The target was the NrdI protein from Bacillota.

Target sequence: MKIVYDSRTGLGKQFAQGLGYSCQSVDETLDTMCILVTRNVGLGKIPKTTKQFIKDYSHLIKGIVVNGNKRYGRFYCGAGKQIEAEYGLSVIRRIEGSGTPADALFVKEFIKKVAE

Starting nanobody, numbered sequentially along its chain: QLQLVESGGGLVQAGGSLRLSCTASGFVKVMGWFRQGPGKEREFVASILVISESTYYADSVKGRFTISRDNAKNTLYLQMNSLKSEDTAVYYCATPAHRIGSVSLPSSYAYWGKGTRVTVSS

This is the structural model for those sequences.
Amino acid sequence: MKIVYDSRTGLGKQFAQGLGYSCQSVDETLDTMCILVTRNVGLGKIPKTTKQFIKDYSHLIKGIVVNGNKRYGRFYCGAGKQIEAEYGLSVIRRIEGSGTPADALFVKEFIKKVAE
Amino acid sequence: QLQLVESGGGLVQAGGSLRLSCTASGFVKVMGWFRQGPGKEREFVASILVISESTYYADSVKGRFTISRDNAKNTLYLQMNSLKSEDTAVYYCATPAHRIGSVSLPSSYAYWGKGTRVTVSS
């Protein structure tokens, strides 16, 4: 199990690194199952780097975490909704900034269930 | 081998309601309803992502149809309200294999039920 991050500001990367699993960027080759921590681009769009990663590794992605900012209102969940509709991959958690301890606990518990 | 079995089809008057069911024989990540009307191609109706429980609908059924799932029974439901004559079709339950694609495209789905007929009379 690895945590893969698509992060611009480093906040999604900080969340990924705090989970206690090996981490890597979306730009690196993946050889095992993962949780993808990604972000919105512009008005709730999927990053091009995330689209390419899903195209290459969708069968290894067990869940999606979307980093966003609730200040953007209706755009906060846009990339997550597009990922689900376009690729059939579940968004398991939506976080702000580097996430909360509750966010990290939720994702850690999810990983334990998937790895069983 | 994954098997999908639909039930609940029948004859109903316009404005009426009907509930379709689909039971899967194994674990599924995404489940969808599609329909095929007389002389038409198979079209998307609704889908649900099992883990997130997020739902997606065709514009033609939004507000009238509700997709839901009973995880304990591994059963998918489609509640159809305010039925119209254009809803007349064979309704199919479907799920993808390992390939992930658009939840609204039939080509994203590998396993299909045999279908259940819904006829809406005026």
């Amino acid at each position: 199990m690895k945590i893969v991050y698509d992060s611009r500001t480093g906040l999604g990367k900080q969340f990924a690194q705090g989970l206690g699993y090996s981490c890597q960027s979306v730009d690196e080759t993946l050889d095992t199952m993962c949780i993808l921590v990604t972000r919105n681009v512009g008005l709730g769009k999927i990053p091009k780097t995330t689209k390419q990663f899903i195209k290459d590794y969708s069968h290894l992605i067990k869940g999606i975490v979307v980093n966003g900012n609730k200040r953007y209102g209706r755009f906060y969940c846009g990339a997550g909704k597009q990922i689900e509709a376009e690729y059939g991959l579940s968004v398991i958690r939506r976080i702000e900034g580097s996430g909360t301890p509750a966010d990290a606990l939720f994702v850690k518990e999810f990983i334990k269930k998937v790895a069983e | 081998q994954l098997q999908l079995v639909e039930s609940g089809g029948g004859l109903v008057q316009a404005g009426g309601s009907l509930r379709l069911s689909c039971t899967a024989s194994g674990f599924v990540k995404v489940m969808g309803w599609f329909r095929q009307g007389p002389g038409k191609e198979r079209e998307f109706v609704a889908s649900i992502l099992v883990i997130s429980e997020s739902t997606y609908y065709a514009d033609s059924v939004k507000g009238r149809f509700t997709i839901s799932r009973d995880n304990a029974k591994n059963t998918l439901y489609l509640q159809m309200n305010s039925l119209k004559s254009e809803d007349t079709a064979v309704y199919y339950c479907a799920t993808p294999a390992h390939r992930i694609g658009s939840v609204s495209l039939p080509s994203s789905y590998a396993y299909w039920g045999k279908g259940t007929r819904v006829t809406v009379s005026s």

All structures and changes in binding described here were computed predictions, with none measured by experiment.

## Mutant 1: Ser52 and Tyr56

The starting nanobody, the first incumbent, received p.Ser52Gly and p.Tyr56Phe. Both original residues hydrogen-bonded to target Glu84, while Ser52 also engaged target Ser90 and Tyr56 lay against target Glu84 and Ala85. The pair was predicted to be damaging. Phe56 still packed and binder Thr55 gained a backbone hydrogen bond to target Lys81, but Gly52 made no lasting contact. Losing the hydroxyls that served Glu84 was the likely cost.

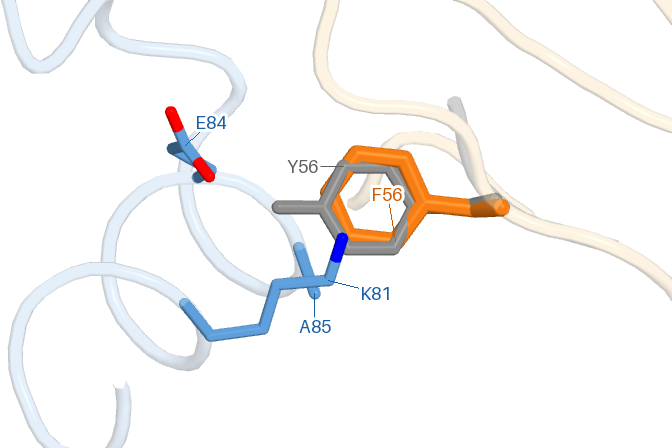
The p.Tyr56Phe change, with the old side chain gray, the new one orange, and target Lys81, Glu84 and Ala85 blue. These views use one predicted model apiece and draw its polar contacts as dashes; some don't hold up in repeat predictions, and the text doesn't count them.

## Mutant 2: Ser102

The change p.Ser102Pro replaced a serine that rested on target Glu86 and shared a backbone hydrogen bond with it. It was expected to help, and the mutant became the incumbent. Pro102 only grazed target Ala85 and Glu86, and binder Ile100 lost its packing on target Gly88. The contacts did not explain the gain, although proline may have stiffened the loop in a useful shape.

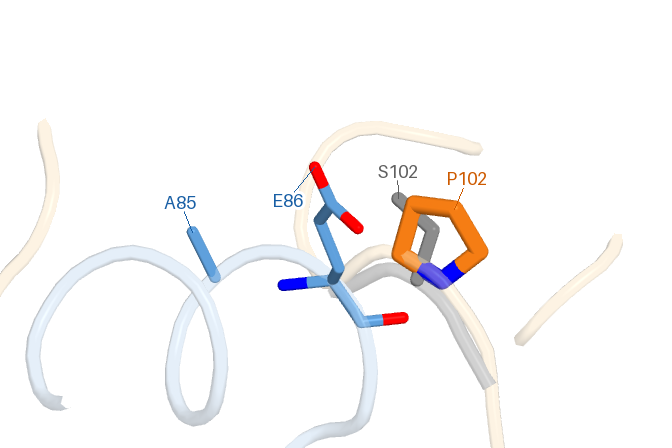
The p.Ser102Pro change beside target Ala85 and Glu86.

## Mutant 3: Tyr56 and Val103

Here p.Tyr56Gln removed the ring bonded to target Glu84, and p.Val103Arg replaced a valine that met target Ala85 through packing and a backbone hydrogen bond. The combination was predicted to be severely damaging. No reliable binding pose emerged, perhaps because flexible polar chains were poor substitutes for a ring and a compact hydrophobe.

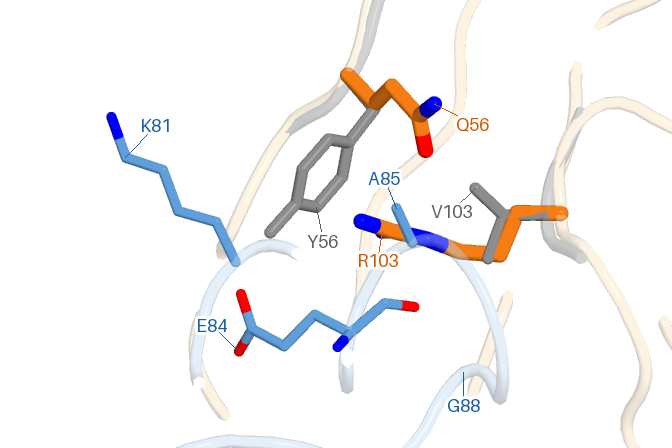
The p.Tyr56Gln and p.Val103Arg changes, laid onto the incumbent's pose near target Lys81, Glu84, Ala85 and Gly88.

## Mutant 4: Ile51, Ser52 and Gly101

This mutant combined p.Ile51Pro, p.Ser52Gly and p.Gly101Pro. Ile51 had leaned on target Ser90 and Phe110, Ser52 had hydrogen-bonded to target Glu84 and Ser90, and Gly101 had skimmed target residues 85 to 88. The changes were expected to hurt badly. The nanobody could not be placed with confidence, and the prolines may have distorted its loops just as a hydroxyl was lost.

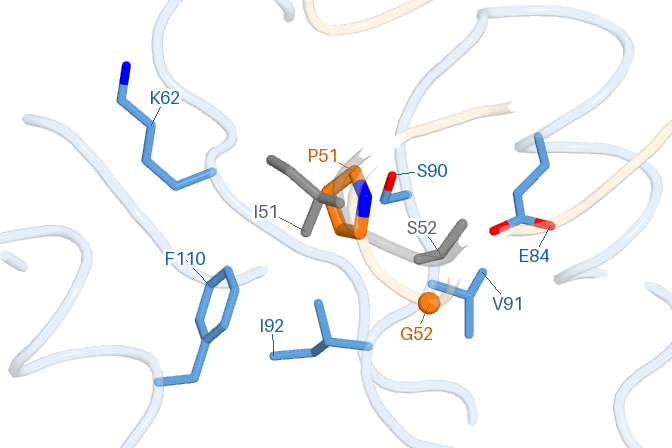
The p.Ile51Pro and p.Ser52Gly changes, superimposed on the incumbent's pose near target Glu84, Ser90, Ile92 and Phe110.

## Mutant 5: Val103 and Leu105

The change p.Val103Ile enlarged the residue on target Ala85, while p.Leu105Lys altered one with no persistent target contact. Predicted to be advantageous, both passed into the incumbent. Ile103 kept the packing and backbone bond to Ala85, Lys105 stayed clear of the target, and binder Tyr56 lost its packing on Ala85. The contacts offered no clear reason for the gain, and neither change could be credited alone.

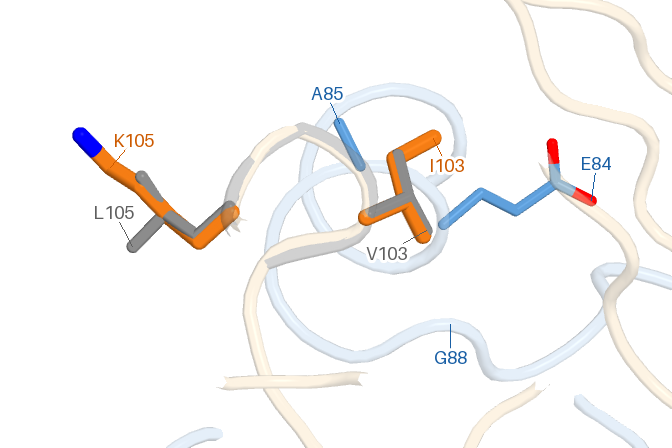
The p.Val103Ile and p.Leu105Lys changes with target Glu84, Ala85 and Gly88.

## Mutant 6: Lys29, Ile51 and Ile103

Next came p.Lys29Tyr, p.Ile51Tyr and p.Ile103Gln. Lys29 had sat near the like charge of target Lys62, Ile51 against target Ser90 and Phe110, and Ile103 on target Ala85. The set was predicted to be highly damaging. Without a trustworthy pose the cause remained uncertain, though crowding by tyrosine at position 51 was one possibility.

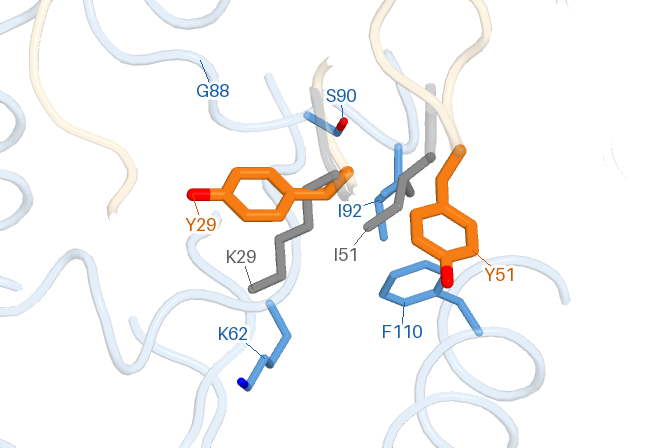
The p.Ile51Tyr and p.Lys29Tyr changes, laid onto the incumbent's pose near target Lys62, Ser90, Ile92 and Phe110.

## Mutant 7: Ile51, Tyr56 and Ile100

The changes p.Ile51Leu, p.Tyr56Glu and p.Ile100Thr affected, respectively, the partners of target Ser90 and Phe110, of Glu84, and of Ser58 and Tyr87. Together they were expected to hurt greatly. The modelled complex had no dependable arrangement. A carboxylate at position 56 would plausibly repel Glu84, but the other changes could also have contributed.

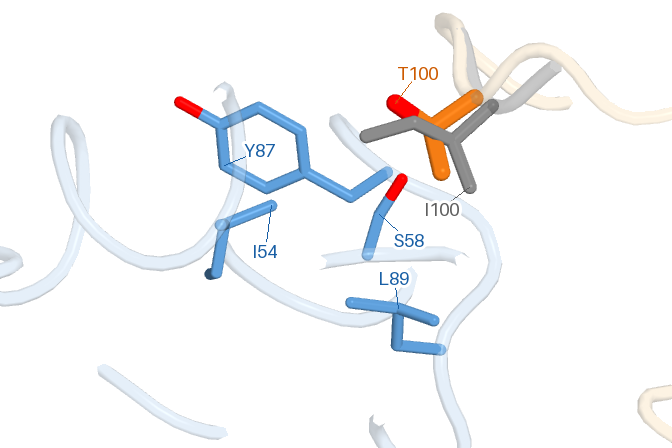
The p.Ile100Thr change among target Ile54, Ser58, Tyr87 and Leu89.

## Mutant 8: Ser52 and Tyr56

With p.Ser52Gln and p.Tyr56Ser, hydrogen-bond partners of target Glu84 were exchanged for other polar residues. This was predicted to be very damaging, and no convincing pose was found. Both replacements could donate hydrogen bonds in principle, so reach and shape probably mattered as well as polarity.

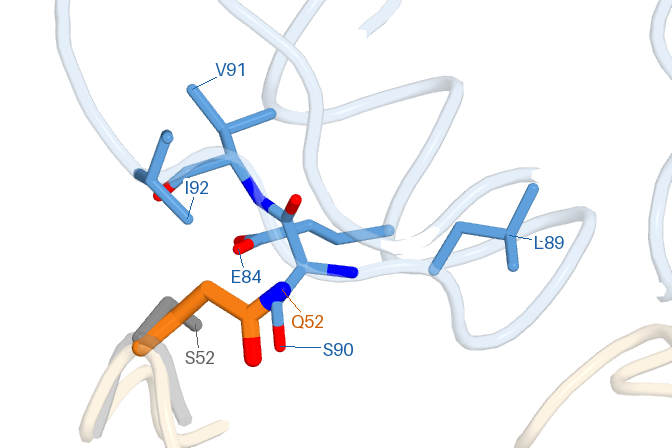
The p.Ser52Gln change, superimposed on the incumbent's pose near target Glu84, Ser90 and Ile92.

## Mutant 9: Tyr56

On its own, p.Tyr56Ile replaced the tyrosine that lay against target Glu84 and hydrogen-bonded to it. The change was expected to hurt severely. Ile56 packed against target Glu84 and Ala85, and binder Ile100 regained target Gly88, but the hydrogen bond was gone. Aliphatic contact apparently could not replace a hydroxyl presented on a flat ring.

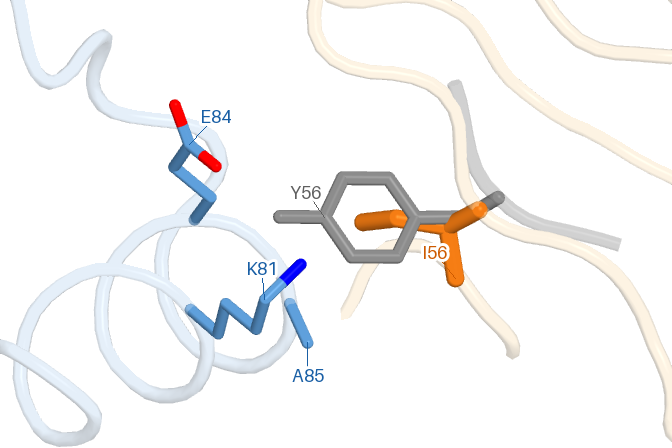
The p.Tyr56Ile change beside target Lys81, Glu84 and Ala85.

## Mutant 10: Lys29

The change p.Lys29Glu reversed a positive charge lying close to target Lys62. It was predicted to be damaging. Glu29 formed neither a salt bridge nor any other stable target contact. The contacts left the loss unexplained, but removing an apparent repulsion was evidently not enough.

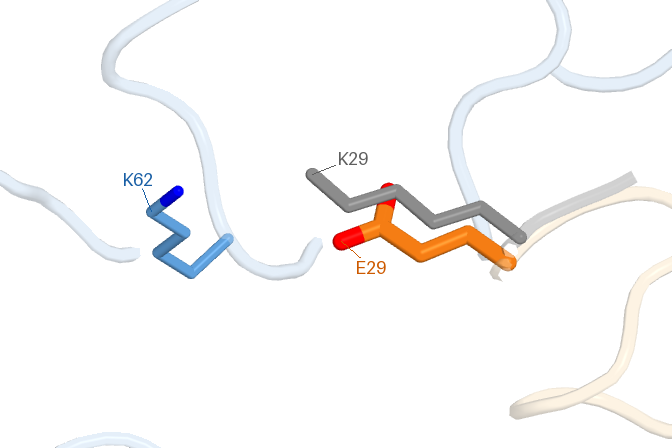
The p.Lys29Glu change with target Lys62.

## Mutant 11: Leu49, Gly101 and Ile103

This mutant carried p.Leu49Tyr, p.Gly101Lys and p.Ile103Thr. Leu49 had covered target Glu84 and Gly88, Gly101 had brushed target residues 85 to 88, and Ile103 had held target Ala85. The trio was predicted to be strongly damaging. Its pose was unresolved, and added bulk or polarity along this closely approached stretch may have been responsible.

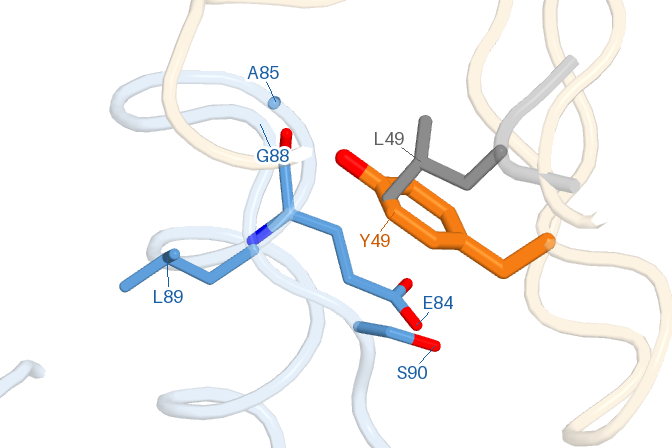
The p.Leu49Tyr change near target Glu84, Gly88, Leu89 and Ser90.

## Mutant 12: Ile100

The single change p.Ile100Lys put a charge where isoleucine had nestled against target Ser58 and Tyr87. It was expected to hurt a great deal. Lys100 touched target Ser58 and Leu89, while binder Val30 let go of target Gly88 and binder Ser52 lost its packing and backbone bond to target Ser90. These distant losses suggested that the nanobody had shifted without compensating gains.

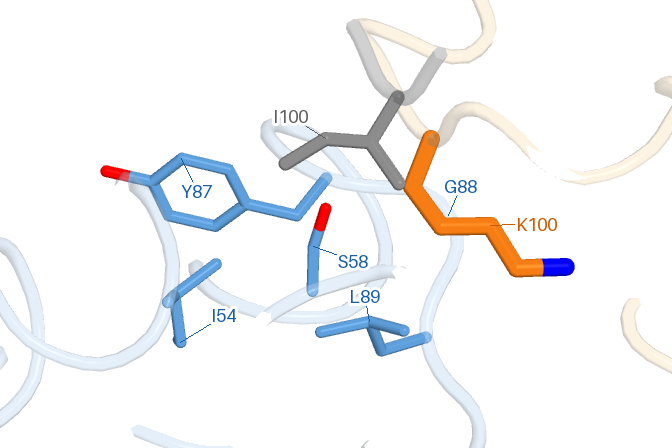
The p.Ile100Lys change among target Ile54, Ser58, Tyr87, Gly88 and Leu89.

## Mutant 13: Lys29, Leu49 and Ile100

Here p.Lys29Leu and p.Leu49Phe accompanied p.Ile100Lys. Lys29 had been near target Lys62, Leu49 on target Glu84 and Gly88, and Ile100 on target Ser58 and Tyr87. The combination was predicted to be advantageous and became the incumbent.

Leu29 settled against target Ser90 and Phe110, Phe49 added target Leu89 and Ser90 to leucine's contacts, and Lys100 met Leu89. Binder Phe27 reached target Lys113 and Val114, and binder Ile51 traded Ser90 for target Ile92. The binder again lost its Val30 contact and the Ser52 backbone bond. Broader hydrophobic packing probably outweighed those losses this time, although the share of each change was unknown.

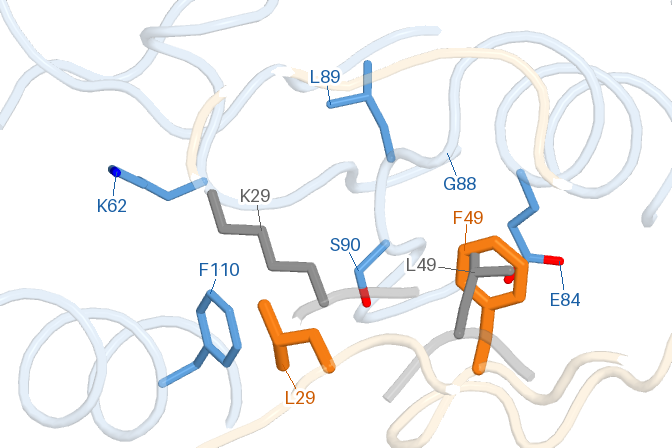
The p.Leu49Phe and p.Lys29Leu changes with target Lys62, Glu84, Gly88, Leu89, Ser90 and Phe110.

## Mutant 14: Ser52 and Tyr56

The changes p.Ser52His and p.Tyr56Phe replaced residues bonded to target Glu84, with Tyr56 by then also bonding to the backbone of target Lys81. They were expected to hurt markedly, a large setback. His52 packed against target Ile92 and bonded to its backbone, while Phe56 offered packing alone. As in the first mutant, new contacts seemed unable to repay the bonds withdrawn from Glu84.

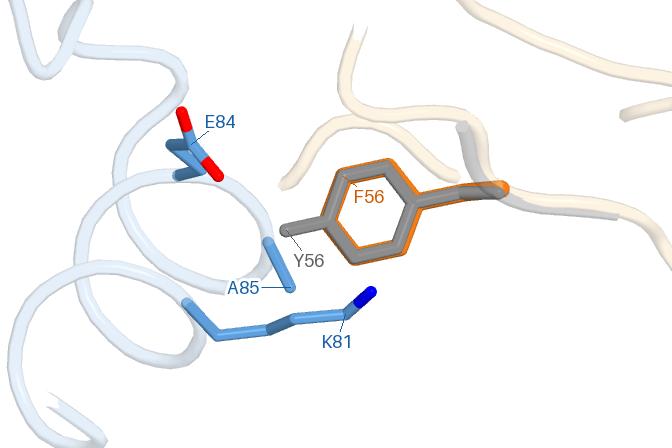
The p.Tyr56Phe change beside target Lys81, Glu84 and Ala85.

## Mutant 15: Phe27, Ser52 and His98

This mutant joined p.Phe27Leu, p.Ser52Pro and p.His98Tyr. Phe27 had rested on target Lys113 and Val114, Ser52 had bonded to target Glu84, and His98 had grazed target His59 and Lys62. The result was predicted to be severely damaging. Tyr98 packed against His59 and Pro52 against target Ile92, but Leu27 scarcely reached Lys113, and binder Leu29 and Ile51 lost target Ser90 and Ile92, respectively. The missing Glu84 bond and looser packing were both plausible causes.

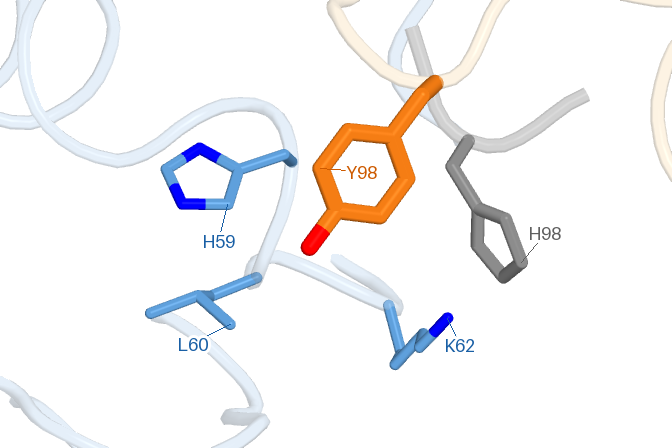
The p.His98Tyr change near target His59, Leu60 and Lys62.

## Mutant 16: Ile51, Gly101 and Ile103

The next changes were p.Ile51Leu, p.Gly101Ser and p.Ile103Leu. Ile51 had contacted target Ile92, Phe106 and Phe110, Gly101 had shared backbone hydrogen bonds with target Tyr87 and Gly88, and Ile103 had held target Ala85. The set was expected to hurt badly. Leu103 preserved its contacts, but Leu51 lost Phe106, Ser101 lost the backbone bonds, and binder Phe49 and Lys100 parted from target Leu89. The fit may have depended on isoleucine's branching at 51 and glycine's small size at 101.

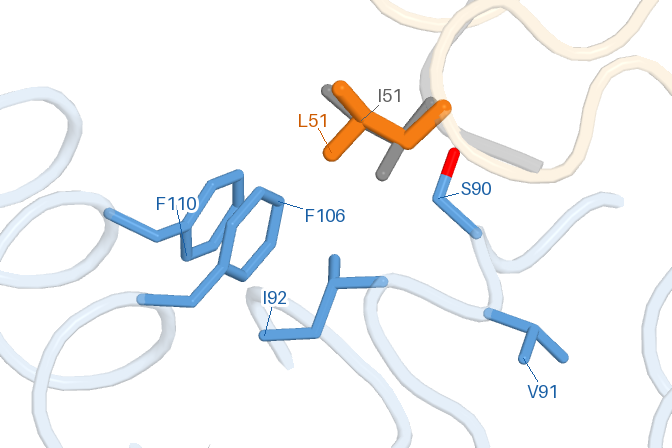
The p.Ile51Leu change among target Ser90, Ile92, Phe106 and Phe110.

## Mutant 17: Val28 and Pro96

Neither residue replaced by p.Val28Thr and p.Pro96Met had touched the target consistently. The pair was predicted to be tolerated, with little net effect, and the incumbent was retained. Thr28 remained free, while Met96 reached target Gly88, a contact that brought no evident benefit.

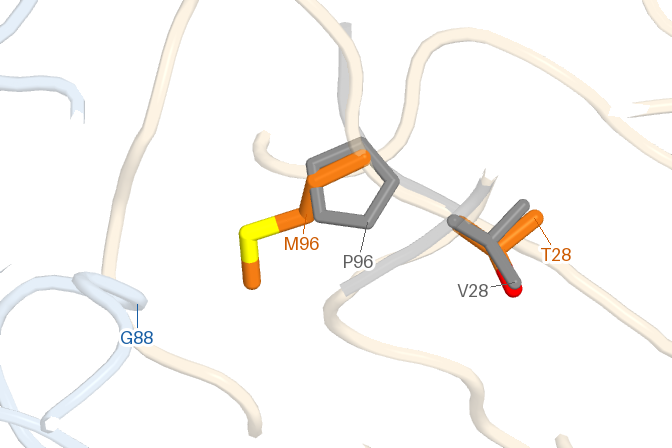
The p.Pro96Met and p.Val28Thr changes with target Gly88.

## Mutant 18: Phe27

The change p.Phe27Tyr added a hydroxyl to the ring lying on target Lys113 and Val114. Predicted to be tolerated but essentially neutral, it was not carried forward. Tyr27 kept only the Lys113 contact, which suggested that either aromatic ring could serve there.

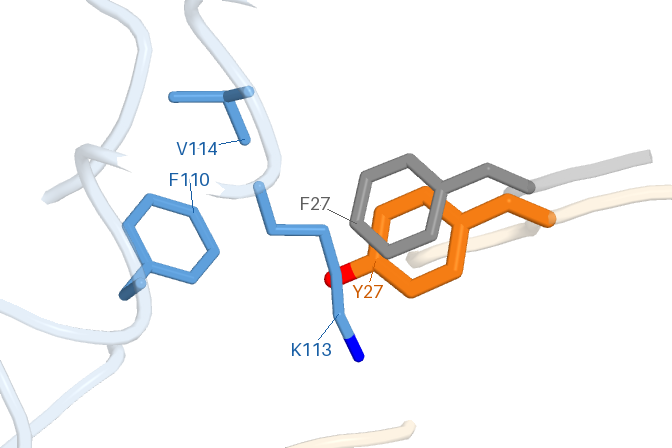
The p.Phe27Tyr change near target Phe110, Lys113 and Val114.

## The final design and the target's preferences

Mutant 13 was the best design overall and was predicted to bind far better than the starting nanobody. It carried p.Lys29Leu, p.Leu49Phe, p.Ile100Lys, p.Ser102Pro, p.Val103Ile and p.Leu105Lys.

Final sequence: QLQLVESGGGLVQAGGSLRLSCTASGFVLVMGWFRQGPGKEREFVASIFVISESTYYADSVKGRFTISRDNAKNTLYLQMNSLKSEDTAVYYCATPAHRKGPISKPSSYAYWGKGTRVTVSS

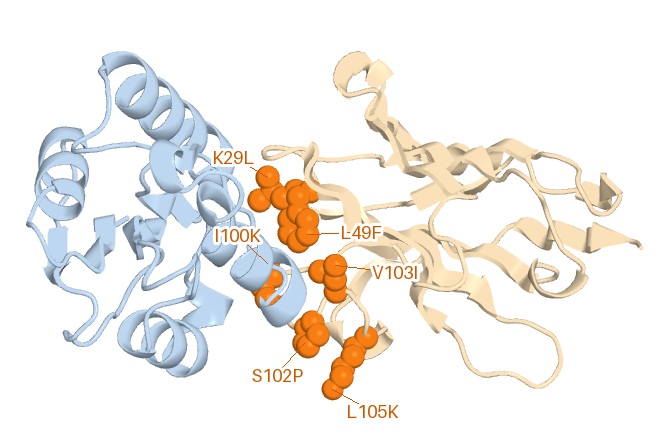
The final complex, with the target pale blue, the binder pale orange, and side chains differing from the start as orange spheres.

The predictions favored a polar anchor in which the hydroxyls of binder Ser52, Ser54 and Tyr56 converged on target Glu84. Every mutant altering position 52 or 56 fared worse, although only Tyr56 was changed alone and Ser54 was never varied.

Beside this anchor they favored well-fitted hydrophobic side chains: Phe49 over target Glu84 and residues 88 to 90, Ile51 against target Ile92, Phe106 and Phe110, Leu29 on target Ser90 and Phe110, and an aromatic residue at 27 on target Lys113. Along target residues 85 to 88, the preferred binder loop had glycine at 101, proline at 102 and a branched hydrophobe at 103, with 101 and 103 bonding backbone to backbone.

The predictions argued against stripping hydroxyls from around Glu84, placing glutamate at binder position 29, or introducing Lys100 without the accompanying hydrophobic changes. They also disfavored every combination that replaced binder Ile51 or Gly101, even conservatively.